Student: The target is a bacterial helix-turn-helix domain protein.

Target sequence: MTNKVEMGSPNVFTDLGFPPQEAEALRIRADLMLTLRNLIRSRNWDINQATQNLEESPETIQALLQGKIAQFPIDQLIIMLTRAGMTVHIEVLPNVA

Starting nanobody, numbered sequentially along the chain: QLQLVESGGGLVQAGGSMRLSCAASGTIIDYSVGWHRQAPGKQRELVARISRGGTYYDDSVKGRFTISRDNTKNTVYLQMNSLKVEDTAVYYCAAIDVNILEPILGGLEYWGQGTQVTVSS

Modelled complex:
């Protein structure tokens, strides 16, 4: 594909064979996980600090850092981001039929 | 360390049918498994892909090829009907673990060794 991704662009999960409905949810989970991992890295938190600040077990923090996306529902990721001082804004846009 | 072995390739006349198999060394339900092909002098291209969420087909094969899987045998199939000379290629099976973020974002794909499909006129 020659076109570059922009807002509302093709989703890697669509490329993996997921239908658009499911792929959008997976994309959001991936984006939230990446944001959270980048926060941990940019704030230079070790495991103990991340566990304390995000109020999760060390096992959960390790799974997050290892990219285990299947273990993190969207609501858990939003809660963790909020504990990290972030606000999550969700925008719903109509599809063109 | 998922291992993939393709089989079922060979020579077939145009208009004929062939079924390719991709046998995996382990459980594949949490993988996105695709068939790719590479004709001589051309770049490898995705032909079809199957995951828990559904299937994808390249426009050049829609209506002619069907991808399916048998989770009890850890095997993915590509049924190829109405074959054309331009379908001649080495067909590769590849899998991406969709439970882990890094393989999805361009990290790790497991690839088979390929099986030759030749369609004669």
């Amino acid at each position: 594909m020659t076109n570059k991704v922009e807002m509302g662009s093709p989703n890697v999960f669509t490329d993996l064979g997921f239908p658009p409905q499911e792929a959008e949810a997976l994309r959001i989970r991936a984006d939230l996980m990446l944001t959270l991992r980048n926060l941990i890295r940019s704030r230079n938190w070790d495991i103990n600090q991340a566990t304390q600040n995000l109020e999760e077990s060390p096992e959960t923090i390790q799974a997050l850092l290892q990219g285990k996306i299947a273990q993190f529902p969207i609501d858990q990721l939003i809660i963790m981001l909020t504990r990290a001082g972030m606000t999550v804004h969700i925008e719903v846009l109509p599809n063109v039929a | 360390q998922l291992q993939l072995v393709e089989s079922g390739g060979g020579l077939v006349q145009a208009g004929g049918s062939m079924r390719l198999s991709c046998a995996a060394s382990g459980t594949i339900i949490d993988y996105s498994v695709g068939w790719h092909r590479q004709a001589p002098g051309k770049q490898r291209e995705l032909v079809a892909r199957i995951s828990r969420g559904g299937t994808y087909y390249d426009d050049s094969v829609k209506g002619r090829f069907t991808i399916s899987r048998d989770n009890t045998k850890n095997t993915v199939y590509l049924q190829m009907n109405s074959l054309k000379v331009e379908d001649t290629a080495v067909y590769y099976c590849a899998a991406i673990d969709v439970n882990i973020l890094e393989p999805i974002l361009g990290g790790l794909e497991y690839w088979g060794q390929g099986t030759q499909v030749t369609v004669s006129s």

Tutor: All structures and effects on binding here are computed, not measured.

Student: What does p.Tyr56Lys, in the binder's CDR2, do?

Tutor: It is predicted to boost binding. Tyr56 has no consistent contact with the target, whereas Lys56 lies against target Asp15 and forms a salt bridge with it. A flexible, positively charged side chain probably suits that carboxylate. This design becomes the parent, the best so far, on which the next substitution is made and judged.

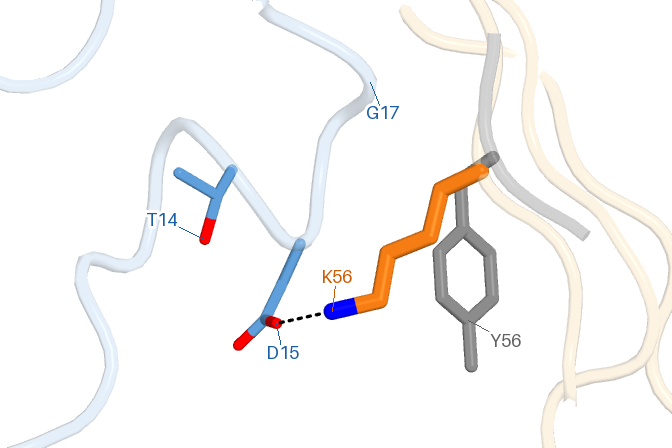
The p.Tyr56Lys site, with the old side chain gray, the new one orange, and target Thr14, Asp15 and Gly17 blue. Each close-up shows one of several predicted models, with close polar atoms joined by dashes; the text counts only contacts that most of the models share.

Student: How about p.Leu105Met in CDR3?

Tutor: That is predicted to diminish binding. Leu105 rests against Leu34 on a target helix, while methionine finds no lasting partner. Both are hydrophobic, so leucine's branched shape may be what fits here. The parent keeps Leu105.

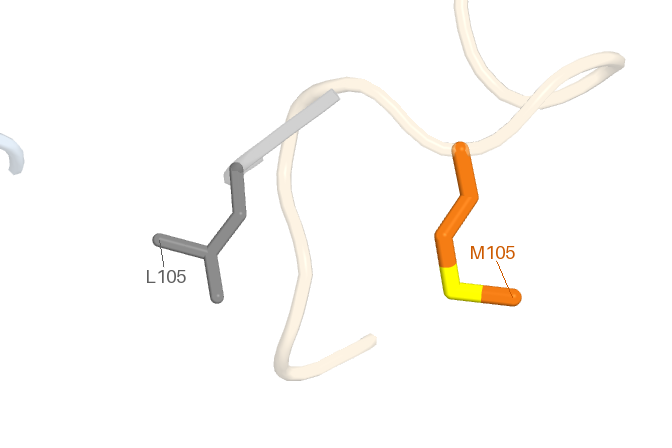
The p.Leu105Met site, with the old binder overlaid on the new pose and no target residue near enough to draw.

Student: What happens with p.Asn99Tyr, in the same loop?

Tutor: It is predicted to be very harmful, and Asn99 stays. The asparagine touches target Ala70, and its backbone hydrogen-bonds to that of target Ile69. With tyrosine, the binder cannot be placed reliably on the target. A rigid ring may be hard to accommodate beside that backbone pairing.

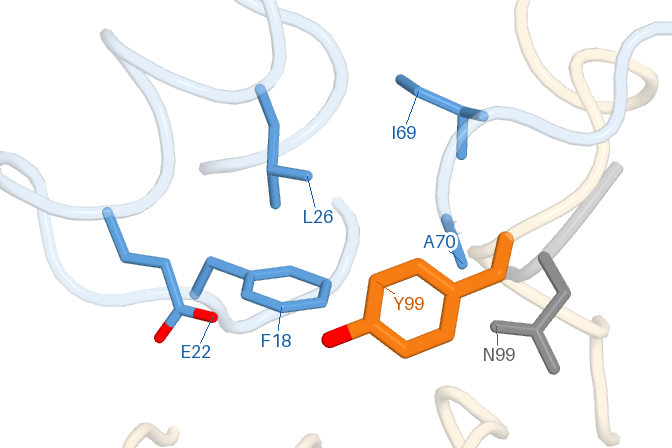
A view of p.Asn99Tyr with target Phe18, Glu22, Leu26, Ile69 and Ala70.

Student: And p.Arg49His in CDR2?

Tutor: This substitution is predicted to diminish binding sharply. Arg49 lies against target Leu16, and the histidine design has no dependable bound arrangement. Since leucine is uncharged, arginine probably contributes through its long hydrocarbon stem, whose reach histidine lacks. Arg49 is retained.

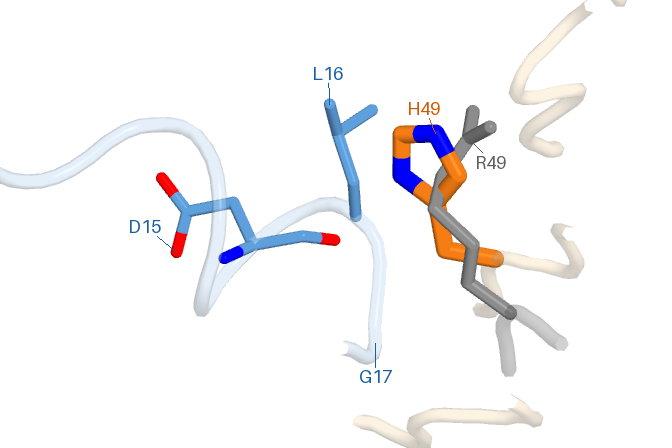
The p.Arg49His substitution beside target Asp15, Leu16 and Gly17.

Student: How does the design with p.Ile100Tyr in CDR3 fare?

Tutor: The change is predicted to be helpful, and it joins Lys56 in the parent. Both residues contact Lys68 in a target loop, but a ring may offer the lysine's stem a broader surface. Elsewhere, binder Leu101 gains contact with target Met33 and Ile69, and binder Ser51 with target Gly17. Binder Arg52 leaves target Phe18, and binder Asn99 leaves target Ala70. The benefit could therefore come partly from a wider resettling.

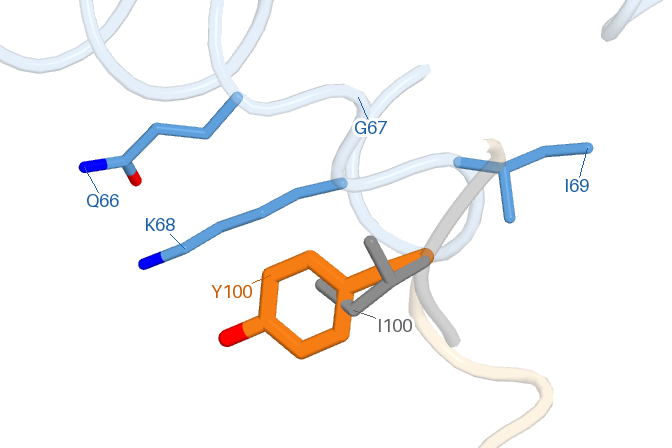
Target Gln66, Gly67, Lys68 and Ile69 around p.Ile100Tyr.

Student: What does p.Asn99Trp do next door?

Tutor: Tryptophan is predicted to diminish binding greatly, so it is not carried forward. Asn99 still pairs its backbone with target Ile69 in the parent, but this design yields no trustworthy complex. Together with the tyrosine result, that suggests large aromatics fit poorly at binder position 99.

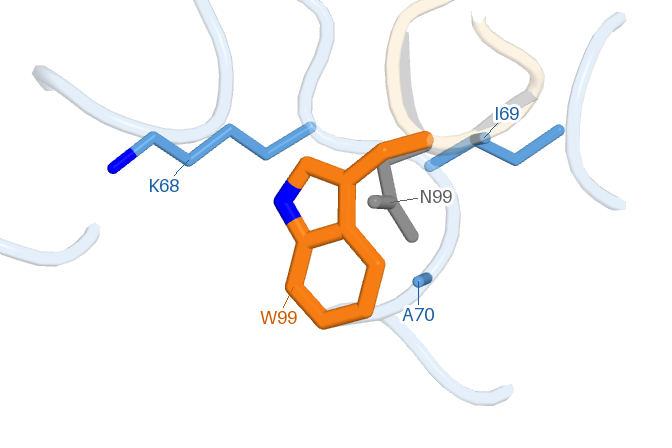
A close-up of p.Asn99Trp with target Lys68, Ile69 and Ala70.

Student: What about p.Ile96Phe, earlier in CDR3?

Tutor: It is predicted to be highly harmful. Ile96 only grazes target Leu16, yet with phenylalanine the binder's placement becomes uncertain. A light contact need not mean spare room, and the ring may crowd the target or the binder's own loops. Ile96 remains.

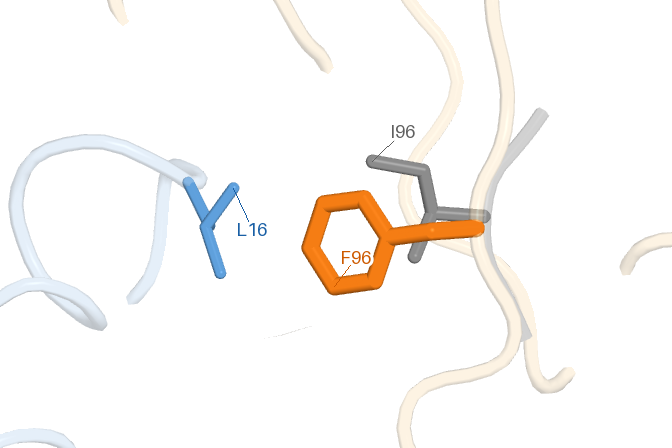
The p.Ile96Phe site and target Leu16.

Student: And p.Glu102Ser, also in CDR3?

Tutor: Serine there is predicted to diminish binding severely. Glu102 forms a salt bridge with Arg37 on a target helix, and without it no convincing binding mode emerges. Serine is short and neutral, so the missing charge pair is a likely cause. The parent is unchanged.

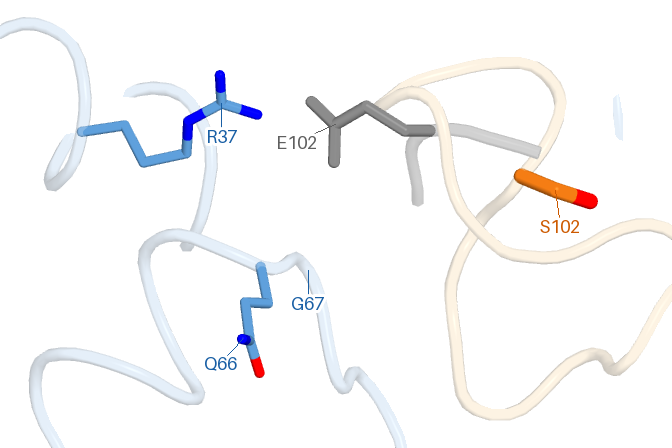
A view of p.Glu102Ser with target Arg37, Gln66 and Gly67.

Student: What comes of p.Tyr100Trp?

Tutor: It is predicted to be harmless, with no clear gain. Tryptophan keeps tyrosine's contact with target Lys68 and also reaches target Gln66. Either ring seems to serve this CDR3 position, and touching more of the target does not necessarily improve a design. Tyr100 stays.

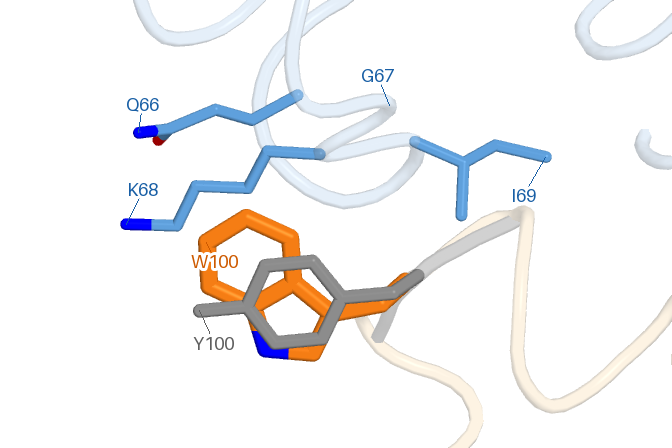
The p.Tyr100Trp substitution alongside target Gln66, Gly67, Lys68 and Ile69.

Student: In CDR1, what is the effect of p.Ser32Arg?

Tutor: The predicted effect is very harmful. Ser32 sits against target Leu16 and hydrogen-bonds to its backbone, whereas the arginine design has no reliable docked position. Serine can approach a backbone closely, and a long, charged side chain probably cannot fit in the same space. The parent keeps serine.

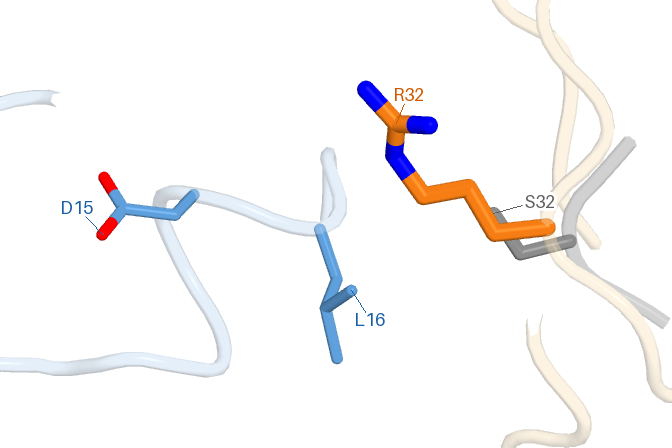
Target Asp15 and Leu16 near p.Ser32Arg.

Student: Back in CDR3, how does p.Asn99Arg compare?

Tutor: Arginine is predicted to boost binding, and this design becomes the parent. Arg99 makes the same backbone hydrogen bond to target Ile69 as asparagine, so the contacts do not explain the gain. One possibility is that a flexible chain with a polar tip can turn toward water where the rigid aromatics cannot.

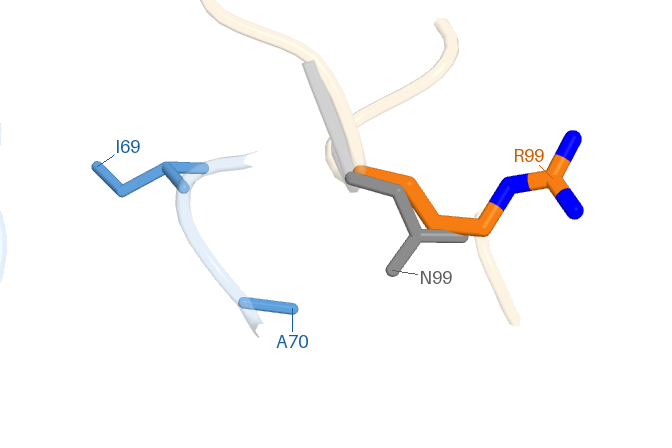
A close-up of p.Asn99Arg with target Ile69 and Ala70.

Student: What does p.Ser32Ile do in CDR1?

Tutor: It is predicted to diminish binding greatly. Isoleucine touches target Leu16 and Phe18 but has no hydroxyl for serine's hydrogen bond to the Leu16 backbone. CDR2 is affected too: binder Ser51 loses its packing against target Gly17 and Phe18, and binder Gly54 its backbone bond to Gly17. As with arginine, extra bulk may push this region apart. Ser32 stays.

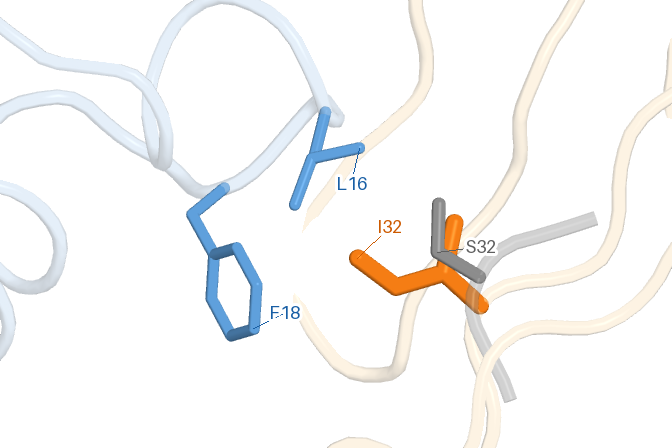
The p.Ser32Ile site with target Leu16 and Phe18.

Student: And p.Arg99Leu in CDR3?

Tutor: Leucine is predicted to be very harmful, so Arg99 is kept. The backbone bond to target Ile69 survives, and binder Ser51 no longer nestles against target Gly17, which hardly accounts for so large an effect. Across the variants, position 99 seems to prefer polar, nonaromatic side chains.

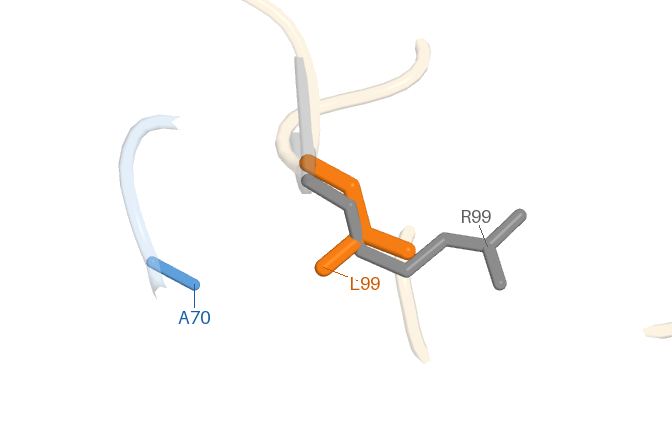
The p.Arg99Leu substitution next to target Ala70.

Student: How about p.Gly54Ser in CDR2?

Tutor: That design is predicted to have diminished binding. Gly54 bonds backbone to backbone with target Gly17. Serine also hydrogen-bonds to the Gly17 backbone and touches target Pro19, but binder Ser51 and Thr55 lose their hydrogen bonds to Gly17, and Ser51 leaves target Phe18. Glycine probably permits a turn that positions its neighbours well, and it stays.

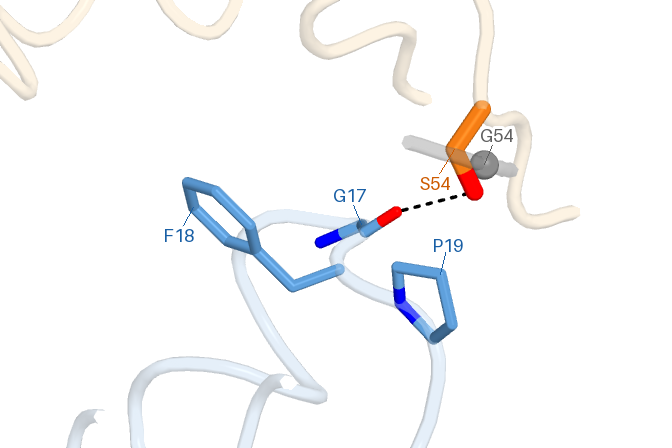
Target Gly17, Phe18 and Pro19 around p.Gly54Ser.

Student: What happens with p.Ile96Val in CDR3?

Tutor: Valine is predicted to be harmless, leaving binding about the same. It rests against target Leu16, which isoleucine only brushes in the parent. Given the phenylalanine result, this position appears to accept compact, branched side chains but not a large ring. The parent retains Ile96.

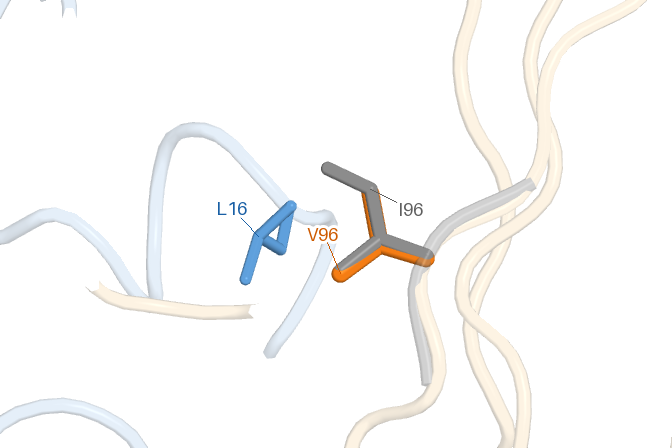
The p.Ile96Val site and target Leu16, with the old binder overlaid on the new pose.

Student: And p.Tyr100Pro, further along that loop?

Tutor: Proline is predicted to diminish binding drastically. Tyr100 lies along target Lys68, while the proline design gives no credible complex. Besides removing the aromatic surface, proline restricts the backbone, which may disturb the hydrogen bonds that binder Arg99 and Leu101 make on either side. Tyr100 is kept.

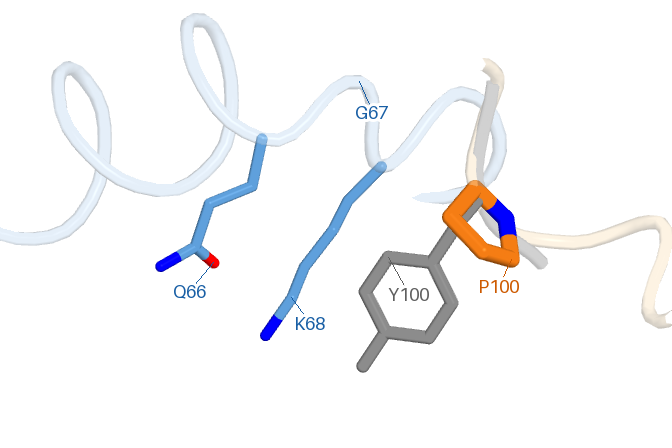
A view of p.Tyr100Pro with target Gln66, Gly67 and Lys68.

Student: What does p.Ser51Val do in CDR2?

Tutor: It is predicted to be helpful and is carried forward. Like serine, valine contacts target Gly17 and Phe18. It gives up serine's hydrogen bond to the Gly17 backbone, and binder Gly54 loses its own bond there too. A better hydrophobic match to the Phe18 ring plausibly outweighs those losses.

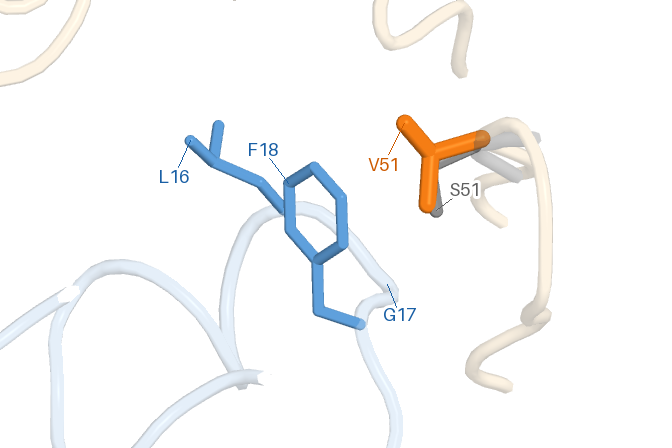
The p.Ser51Val substitution beside target Leu16, Gly17 and Phe18.

Student: Which design is best overall?

Tutor: The one combining p.Ser51Val, p.Tyr56Lys, p.Asn99Arg and p.Ile100Tyr. Together they are predicted to boost binding greatly over the start, and the interface is modelled with confidence.

Its sequence is: QLQLVESGGGLVQAGGSMRLSCAASGTIIDYSVGWHRQAPGKQRELVARIVRGGTKYDDSVKGRFTISRDNTKNTVYLQMNSLKVEDTAVYYCAAIDVRYLEPILGGLEYWGQGTQVTVSS

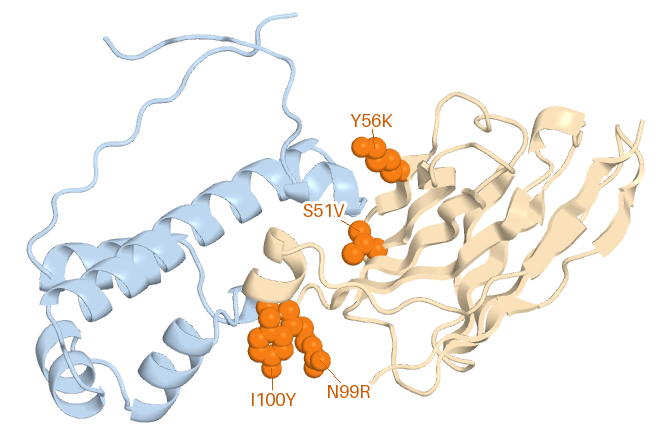
The whole final complex, with the target pale blue, the binder pale orange, and side chains that differ from the start as orange spheres.

Student: So what does this target want from a binder?

Tutor: The predictions favor a close fit to two neighbouring surfaces. The first runs from target Val12 to Phe18. There, target Leu16 is surrounded by the binder's small, hydrogen-bonding Ser32, long Arg49, a compact isoleucine or valine at 96, and Ile104, which also covers target Val12 and Phe13. Target Phe18 meets the small hydrophobic side chains of binder Val51 and Val98. Glycine is favored at binder position 54, beside the Thr55 backbone that bonds to target Gly17, and lysine at 56 complements target Asp15.

On the second surface, binder Arg99 and Leu101 pair their backbones with target Ile69 and Gly67, respectively. The predictions favor arginine at 99 and an aromatic ring at 100, against target Lys68. Binder Leu101 lies against target Ala30, Met33 and Leu34, binder Leu105 adds to the cover on Leu34, and binder Glu102 supplies a negative charge for target Arg37. The roles of binder Thr55, Val98, Leu101 and Ile104 rest on modelled contacts alone, since no design varies them.

The predictions disfavor bulk at binder positions 32 and 96, aromatics or leucine at 99, proline at 100, histidine at 49 and serine in place of the acid at 102. Serine at 54 and methionine at 105 are also unfavorable, though less so. A new contact is worth judging by what it costs the neighbouring residues as well as by what it adds.